# Reading the interface between a minibinder and a YybH family protein

The target is a YybH family protein from Sphingomonadales. Its site combines strands bearing aromatic and aliphatic side chains with neighboring helices and loops. All structures here are computer models, and all binding outcomes are predicted from them rather than measured.

Target sequence: MSKFRNQTGRGFSDLYRKKLRRFDKLCGKSKRLVAFFATLALAACSPANDDPETSAEAAFADYVAALNNGDVEVAASIYDDADGFHWIERGAVQYASAAEAANSLKASLRSGGKAKMRTDNVHVAEMGTDSALVSAHFEYTMFDDADKALFSFDGWMTVGMVRRKNGWKIAGGQTGPGAAEQE

Starting binder, 63 residues: MIYRIFLQEPDDNNEENDELVIVEAKPFGDLLIKLVDLAAEGKDTAEKRIEIELGSEEDAAYL

Predicted structure:
Amino acid sequence: MSKFRNQTGRGFSDLYRKKLRRFDKLCGKSKRLVAFFATLALAACSPANDDPETSAEAAFADYVAALNNGDVEVAASIYDDADGFHWIERGAVQYASAAEAANSLKASLRSGGKAKMRTDNVHVAEMGTDSALVSAHFEYTMFDDADKALFSFDGWMTVGMVRRKNGWKIAGGQTGPGAAEQE
Amino acid sequence: MIYRIFLQEPDDNNEENDELVIVEAKPFGDLLIKLVDLAAEGKDTAEKRIEIELGSEEDAAYL
Repeated sequence: MSKFRNQTGRGFSDLYRKKLRRFDKLCGKSKRLVAFFATLALAACSPANDDPETSAEAAFADYVAALNNGDVEVAASIYDDADGFHWIERGAVQYASAAEAANSLKASLRSGGKAKMRTDNVHVAEMGTDSALVSAHFEYTMFDDADKALFSFDGWMTVGMVRRKNGWKIAGGQTGPGAAEQE
Repeated sequence: MIYRIFLQEPDDNNEENDELVIVEAKPFGDLLIKLVDLAAEGKDTAEKRIEIELGSEEDAAYL
């Protein structure tokens, strides 16, 4: 049971393998070619924070997965708690702190329902070794406790991601209205 | 904050069939609860396309 979040948040099957190594690398295939590949891995790769695009994308996916699991504490832990945090919804600043953003998540779940966010057209732009810009189209659906959809709406989300000692965080962002999905 | 919620028929481009509901909510997460309330009132929110806009002070008359 506890493995759900780990496996969902890790992206073992998608990001972990694909992005940072292409066809490779790292873990189990170590037996005889390990020295060669391990040497390259050690030379090319320090702690797994060398690739801002991959790490920011994974943290954004973890945030979405936490929302989809109803895990407000995990989702809120991905908000950056620095003083400059700002979140804009539909043209107005809604939260000026991670705590306010967390309270909004908590409020939305007091309905007794389950929120699901689906994202697509995810784009990640490295802004430096410790920052990235992530944008995505999203569709947000609220379900009641019998899993019946109550409403749905879509939009575009753009967030700034920063690397902190304890992981990548959403430092702020905004949502705006969706124009219908455009390939 | 005051919001305009448009409940739109998904296969009808005639805006006159849109239902507009004005709500006040802060933070945005409380707006989502208002949408749950509309569903409970039988507004067919699951079957409609929903558009959300920031309202203005003039909308307060319709709260």

The binder's first helix lays F28, L32 and L35 against the surface formed by target F151 and F153, joined by I50 and I52 from its third strand. Each trial mutates the template, meaning the best design so far. Mutated positions always belong to the binder.

## The first helix and its aromatic partners

Trial 1 changes F to I at position 28, G to S at 29, L to F at 32 and I to T at 50. G29's backbone hydrogen-bonds to target S104, and the others all touch target F153. If these mutations are introduced, the predicted verdict is severely impaired binding. No reliable pose emerges, possibly because the hydrophobic face no longer fits.

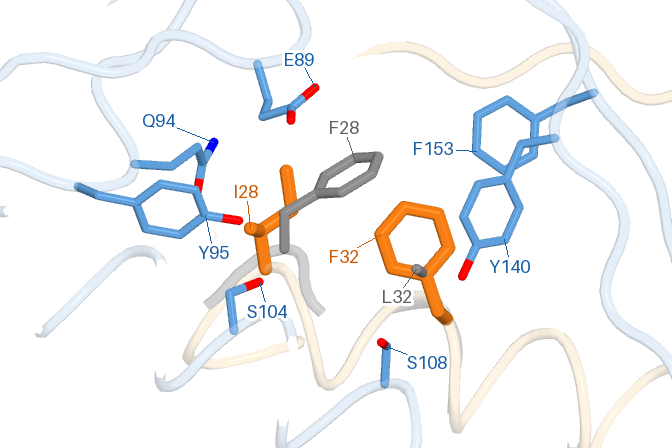
F to I at 28 and L to F at 32, overlaid near target Y140 and F153, with old side chains gray, new ones orange and target residues blue. In every panel, a dashed line is a polar contact in that particular model; the description keeps to bonds found in a majority of the models.

Trial 2 changes D to Q at position 30, which grazes target A107, and A to V at loop position 46, whose backbone pairs with target L150. The predicted outcome against the template is a wash, so the template stays. The binder sits differently, and neither new residue holds a lasting contact.

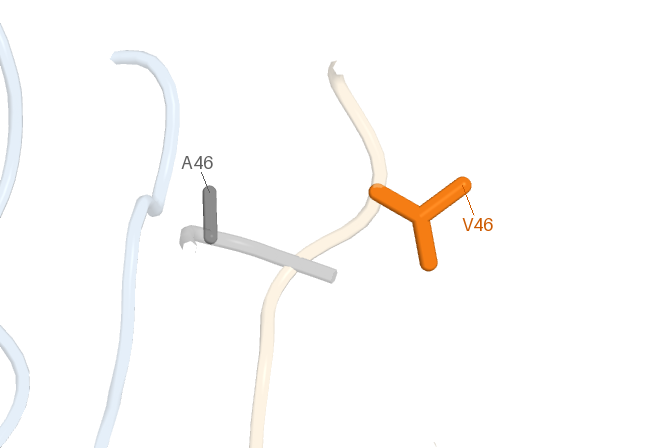
A to V at 46, with no target residue near enough to draw.

Trial 3 changes F to Y at position 28, L to F at 35, A to R at 46 and I to V at 50. Together the originals cover target E89, L150, F151 and F153. Computed against the template, the result is strongly negative for binding. Without a dependable pose, the cause stays open.

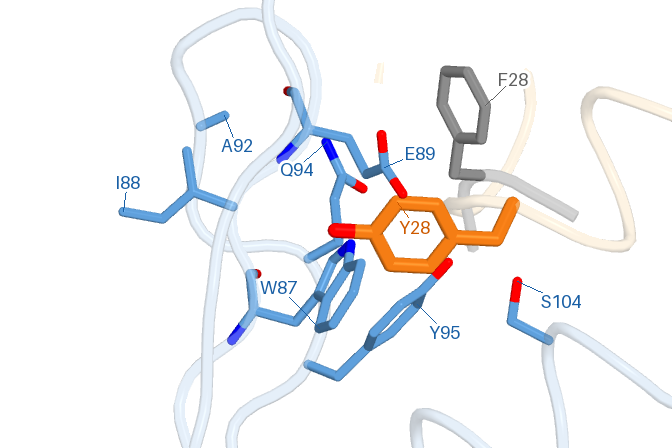
F to Y at 28, overlaid near target E89, Q94 and Y95.

Trial 4 changes D to I at loop position 18, which has no stable partner, and L to M at 35, which touches target F151 and F153. Predicted affinity improves, and this becomes the template. I18 brushes target K18, M35 keeps target F151, and a shifted pose brings binder I22 against target Y16 and binder V36 against target M142. This broader packing may outweigh the lost hydrogen bonds to target L150.

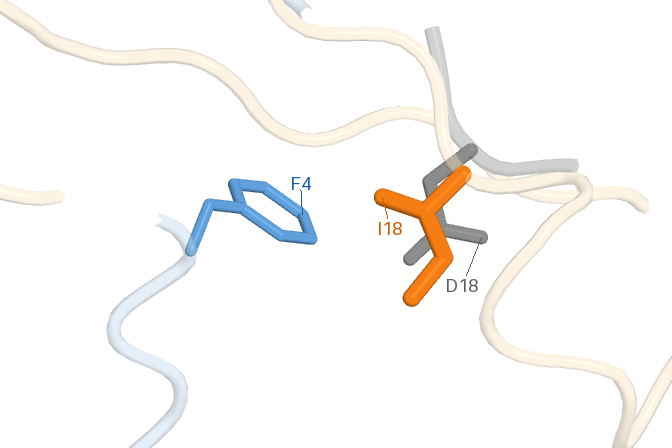
D to I at 18, with target F4.

## The flanking strands and loops

Trial 5 changes Y to F at position 3 and L to Y at 54, strand residues that respectively hydrogen-bond to target Q94 and rest on target A92. With both introduced, binding is expected to suffer badly. No trustworthy pose remains to show whether the missing hydroxyl or the added bulk matters.

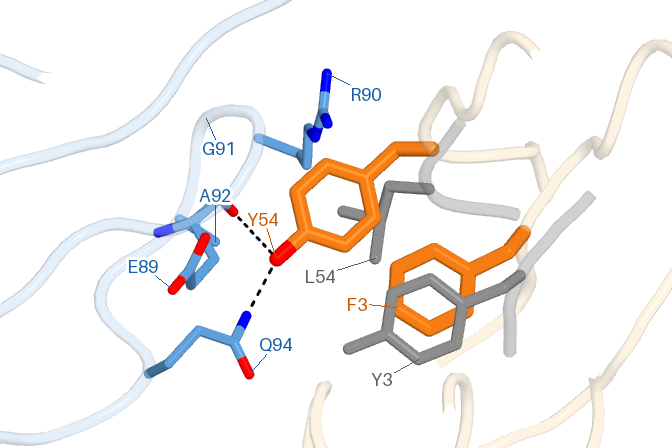
Y to F at 3 and L to Y at 54, near target A92 and Q94.

Trial 6 changes F to Y at position 28, nestled among target E89, R90, Q94 and F153, and A to S at 39, against target L150. The predicted outcome is a large loss, with no credible pose. Each mutation adds a hydroxyl, which may be costly to bury.

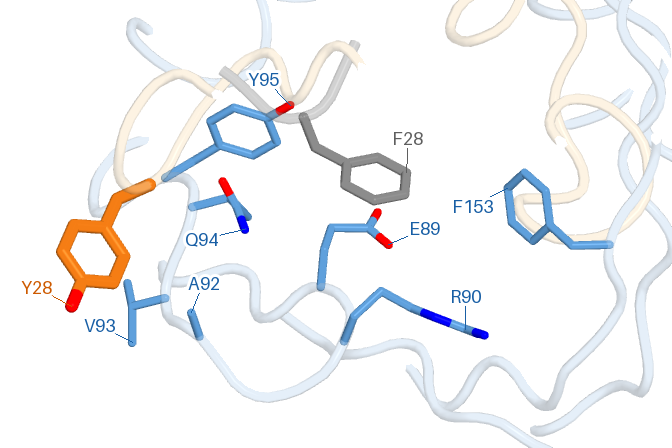
F to Y at 28, overlaid near target E89, R90 and F153.

Trial 7 changes I to V at position 18, P to I at 27, L to A at 38 and I to L at 52. I18 skims target K18, P27 meets target Y95 and S104, L38 lacks a regular partner, and I52 engages target R90 and F153. The computed effect on binding is sharply negative. The binder's placement is uncertain, so contacts offer no explanation.

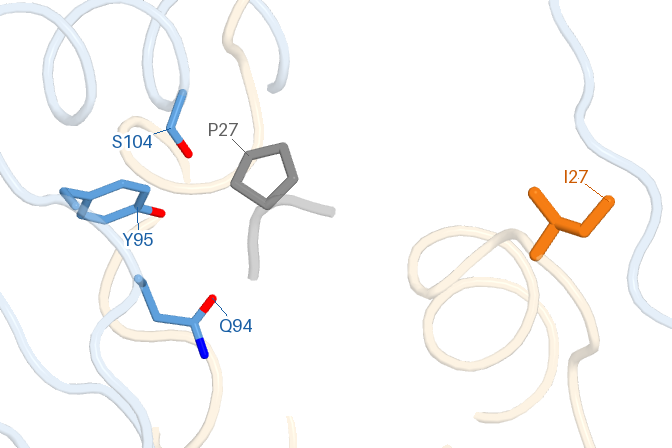
P to I at 27, overlaid near target Y95 and S104.

Trial 8 changes D to I at helix position 37, which has no persistent contact, and T to Q at loop position 45, which hydrogen-bonds to target K148. Predicted affinity falls far below the template's. No pose is convincing, though the longer glutamine might fit that bond poorly.

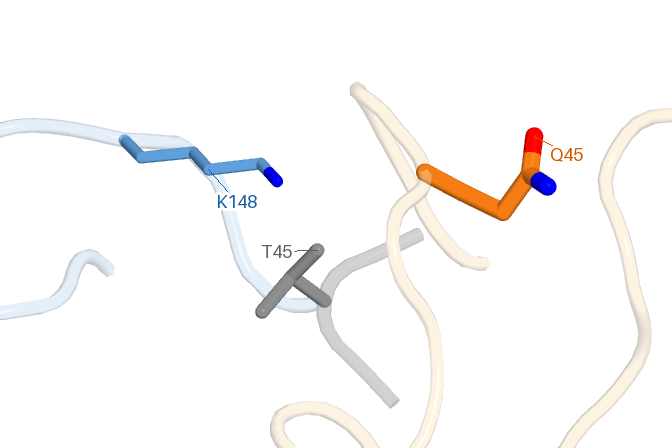
T to Q at 45, overlaid near target K148.

Trial 9 changes I to M at position 50, against target F151 and F153, and Y to L at 62, in the second helix against target Y16. If both are introduced, the predicted verdict is impairment. L62 keeps its partner, while M50 loses target F153 but retains backbone pairing with target S152. Poorer packing at either position could be responsible.

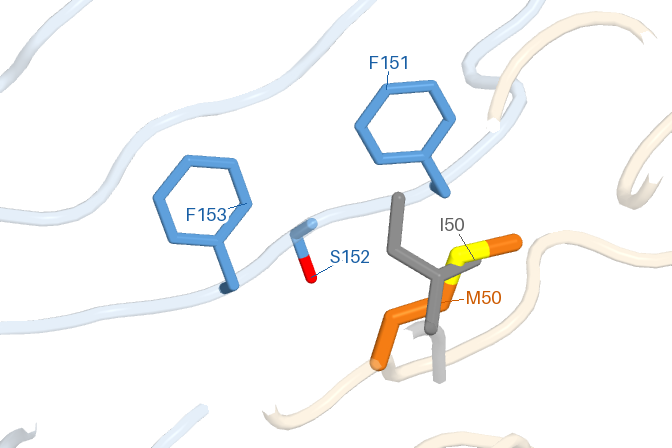
I to M at 50, beside target F151, S152 and F153.

Trial 10 changes F to I at position 6, I to K at 18, A to S at 46 and L to R at 63. F6 and L63 lack stable partners, I18 grazes target K18, and A46 grazes target K148 and L150. The modelled outcome is a heavy loss of binding, with no dependable pose to explain it.

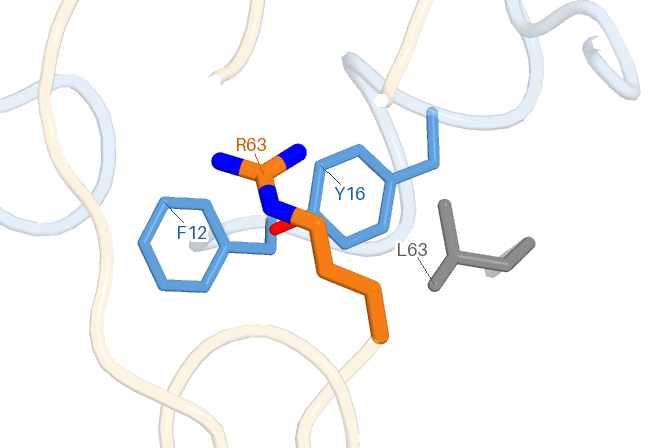
L to R at 63, overlaid near target F12 and Y16.

## The two ends of the first helix

Trial 11 changes A to R at helix position 40 and D to V at loop position 44, neither in regular contact with the target. Computed against the template, the result is strongly positive for binding, and both carry forward. In a different pose, R40 hydrogen-bonds to the backbone of target G112 and V44 lies against target F151. Arginine's reach and a nonpolar neighbor for the ring plausibly help, though their contributions cannot be separated.

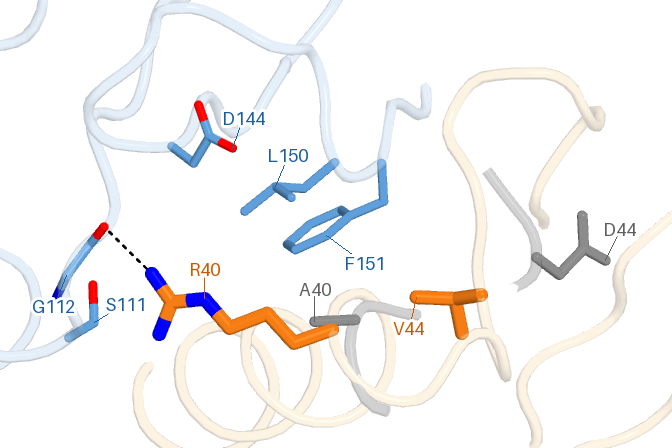
A to R at 40 and D to V at 44, near target G112 and F151.

Trial 12 changes M to N at position 1, V to H at 36, R to Y at 40 and I to L at 50. M1 touches target A92 and Q94, V36 target M142 and L150, R40 target G112, and I50 target F151 and F153. Predicted affinity is greatly diminished. N1 hydrogen-bonds to target Q94, H36 keeps its partners, Y40 trades target G112 for L150, and L50 makes only glancing contact. Looser packing and the lost arginine bond may both contribute.

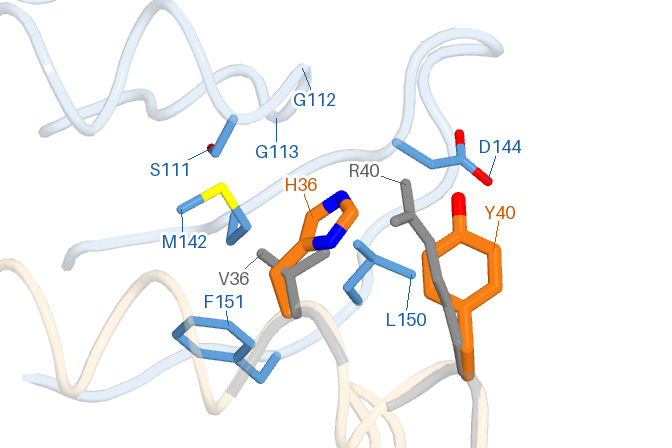
V to H at 36 and R to Y at 40, near target G112, M142 and L150.

Trial 13 changes P to D at position 27, just before the helix against target Y95, and M to L at 35, against target F151. With both introduced, binding is expected to weaken. Both contacts survive, but binder I52 loses its backbone hydrogen bond to target R90, and binder E51 approaches target D154. Repulsion between these acids is possible, but the contacts do not settle the cause.

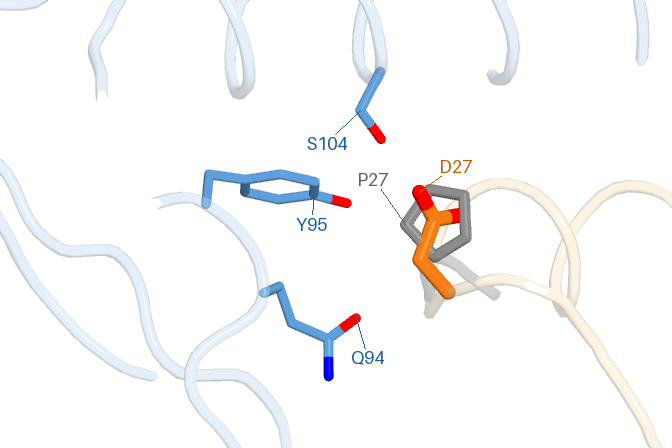
P to D at 27, near target Q94, Y95 and S104.

## Where the helix and strands meet the target

Trial 14 changes P to D at position 27, against target Y95, and I to M at 50, against target F151 and F153. The predicted outcome is a wash, and the template stays. Both residues keep those partners, and new packing, including binder F6 on target Y16, may offset the lost bond to target R90.

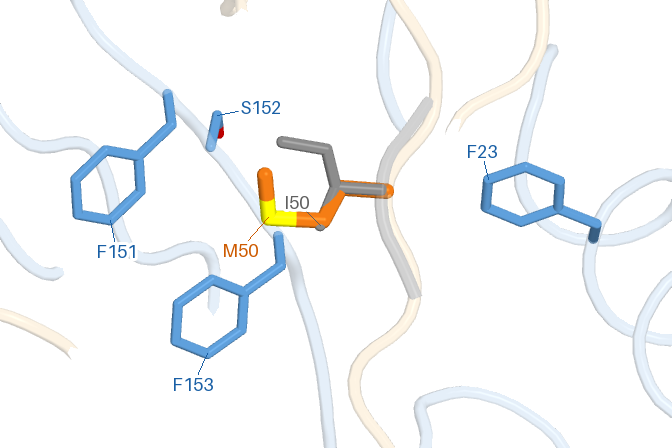
I to M at 50, near target F23, F151 and F153.

Trial 15 changes F to I at position 28 and I to W at 52, both touching target R90 and F153. The computed result is strongly negative for binding. W52 retains both partners, while I28 loses them and gains target Y95. Isoleucine may lack the ring's reach, although tryptophan's bulk could also hurt.

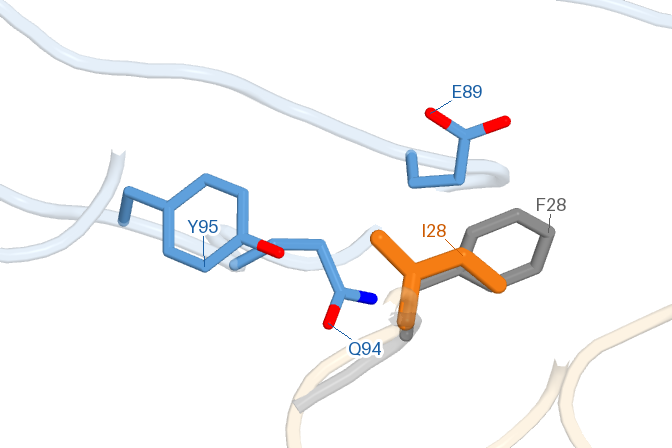
F to I at 28, near target E89, Q94 and Y95.

Trial 16 changes Y to W at position 3, M to L at 35, V to A at 36 and I to M at 50. Y3 hydrogen-bonds to target Q94, M35 touches target F151, V36 target M142 and L150, and I50 target F151 and F153. Predicted affinity improves, making this the template. W3 lies against target R90 and Q94, A36 meets target G112, and L35 and M50 keep their partners. The broader ring and smaller helix residue may allow a closer fit, but no mutation earns individual credit.

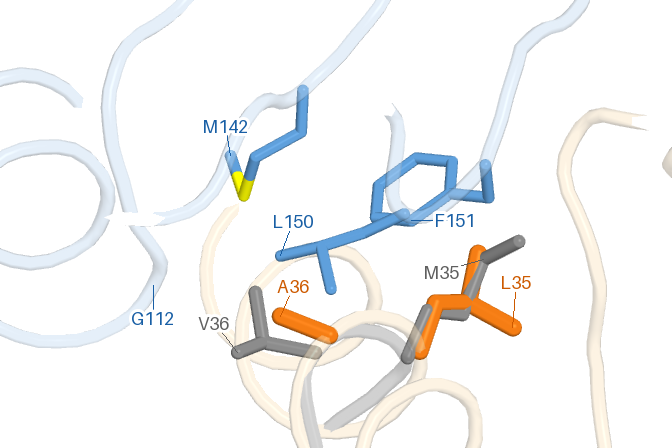
M to L at 35 and V to A at 36, near target G112, M142, L150 and F151.

Trial 17 changes F to Y at position 28, against target E89, Q94 and F153, and I to W at 52, against target F153. If both are introduced, the predicted verdict is impairment. W52 gains target R90, but Y28 loses target F153, as I28 does in trial 15. That contact may matter, although both trials also share W52.

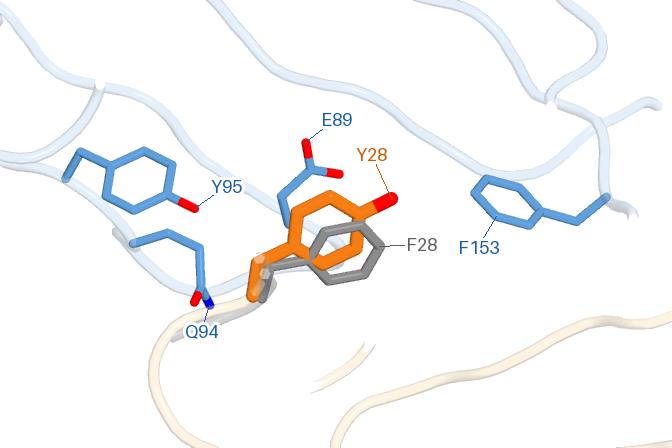
F to Y at 28, near target E89, Q94 and F153.

## The whole interface

The best design comes from trial 16 and is predicted to bind far better than the start. It differs by W3, I18, A36, R40, V44 and M50, with position 35 back to leucine, and its interface is modelled with confidence.

Final binder: MIWRIFLQEPDDNNEENIELVIVEAKPFGDLLIKLADLAREGKVTAEKRMEIELGSEEDAAYL

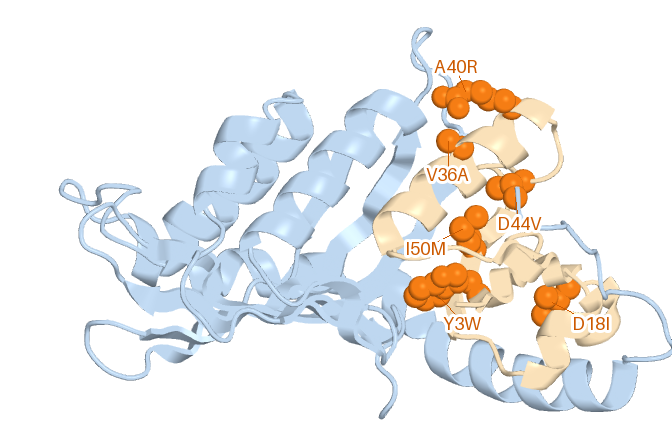
The final complex, with the target pale blue, the binder pale orange and side chains that differ from the start as orange spheres.

The predictions favor a hydrophobic binder face over target F151 and F153: F28, L32 and I52, with leucine or methionine at 35 and methionine or isoleucine at 50. Around it, they favor binder W3 against target R90 and Q94, nonpolar I18 near target Y16 and L20, and small A36 and long R40 by target G112. Binder V44 accompanies R40 in the largest predicted gain, though its own contact does not persist.

The predictions disfavor replacing binder F28 with isoleucine or tyrosine, putting tryptophan at 52, and placing polar residues at packing positions 36, 39 and 50. Each of these preferences is inferred from mutations made in combination.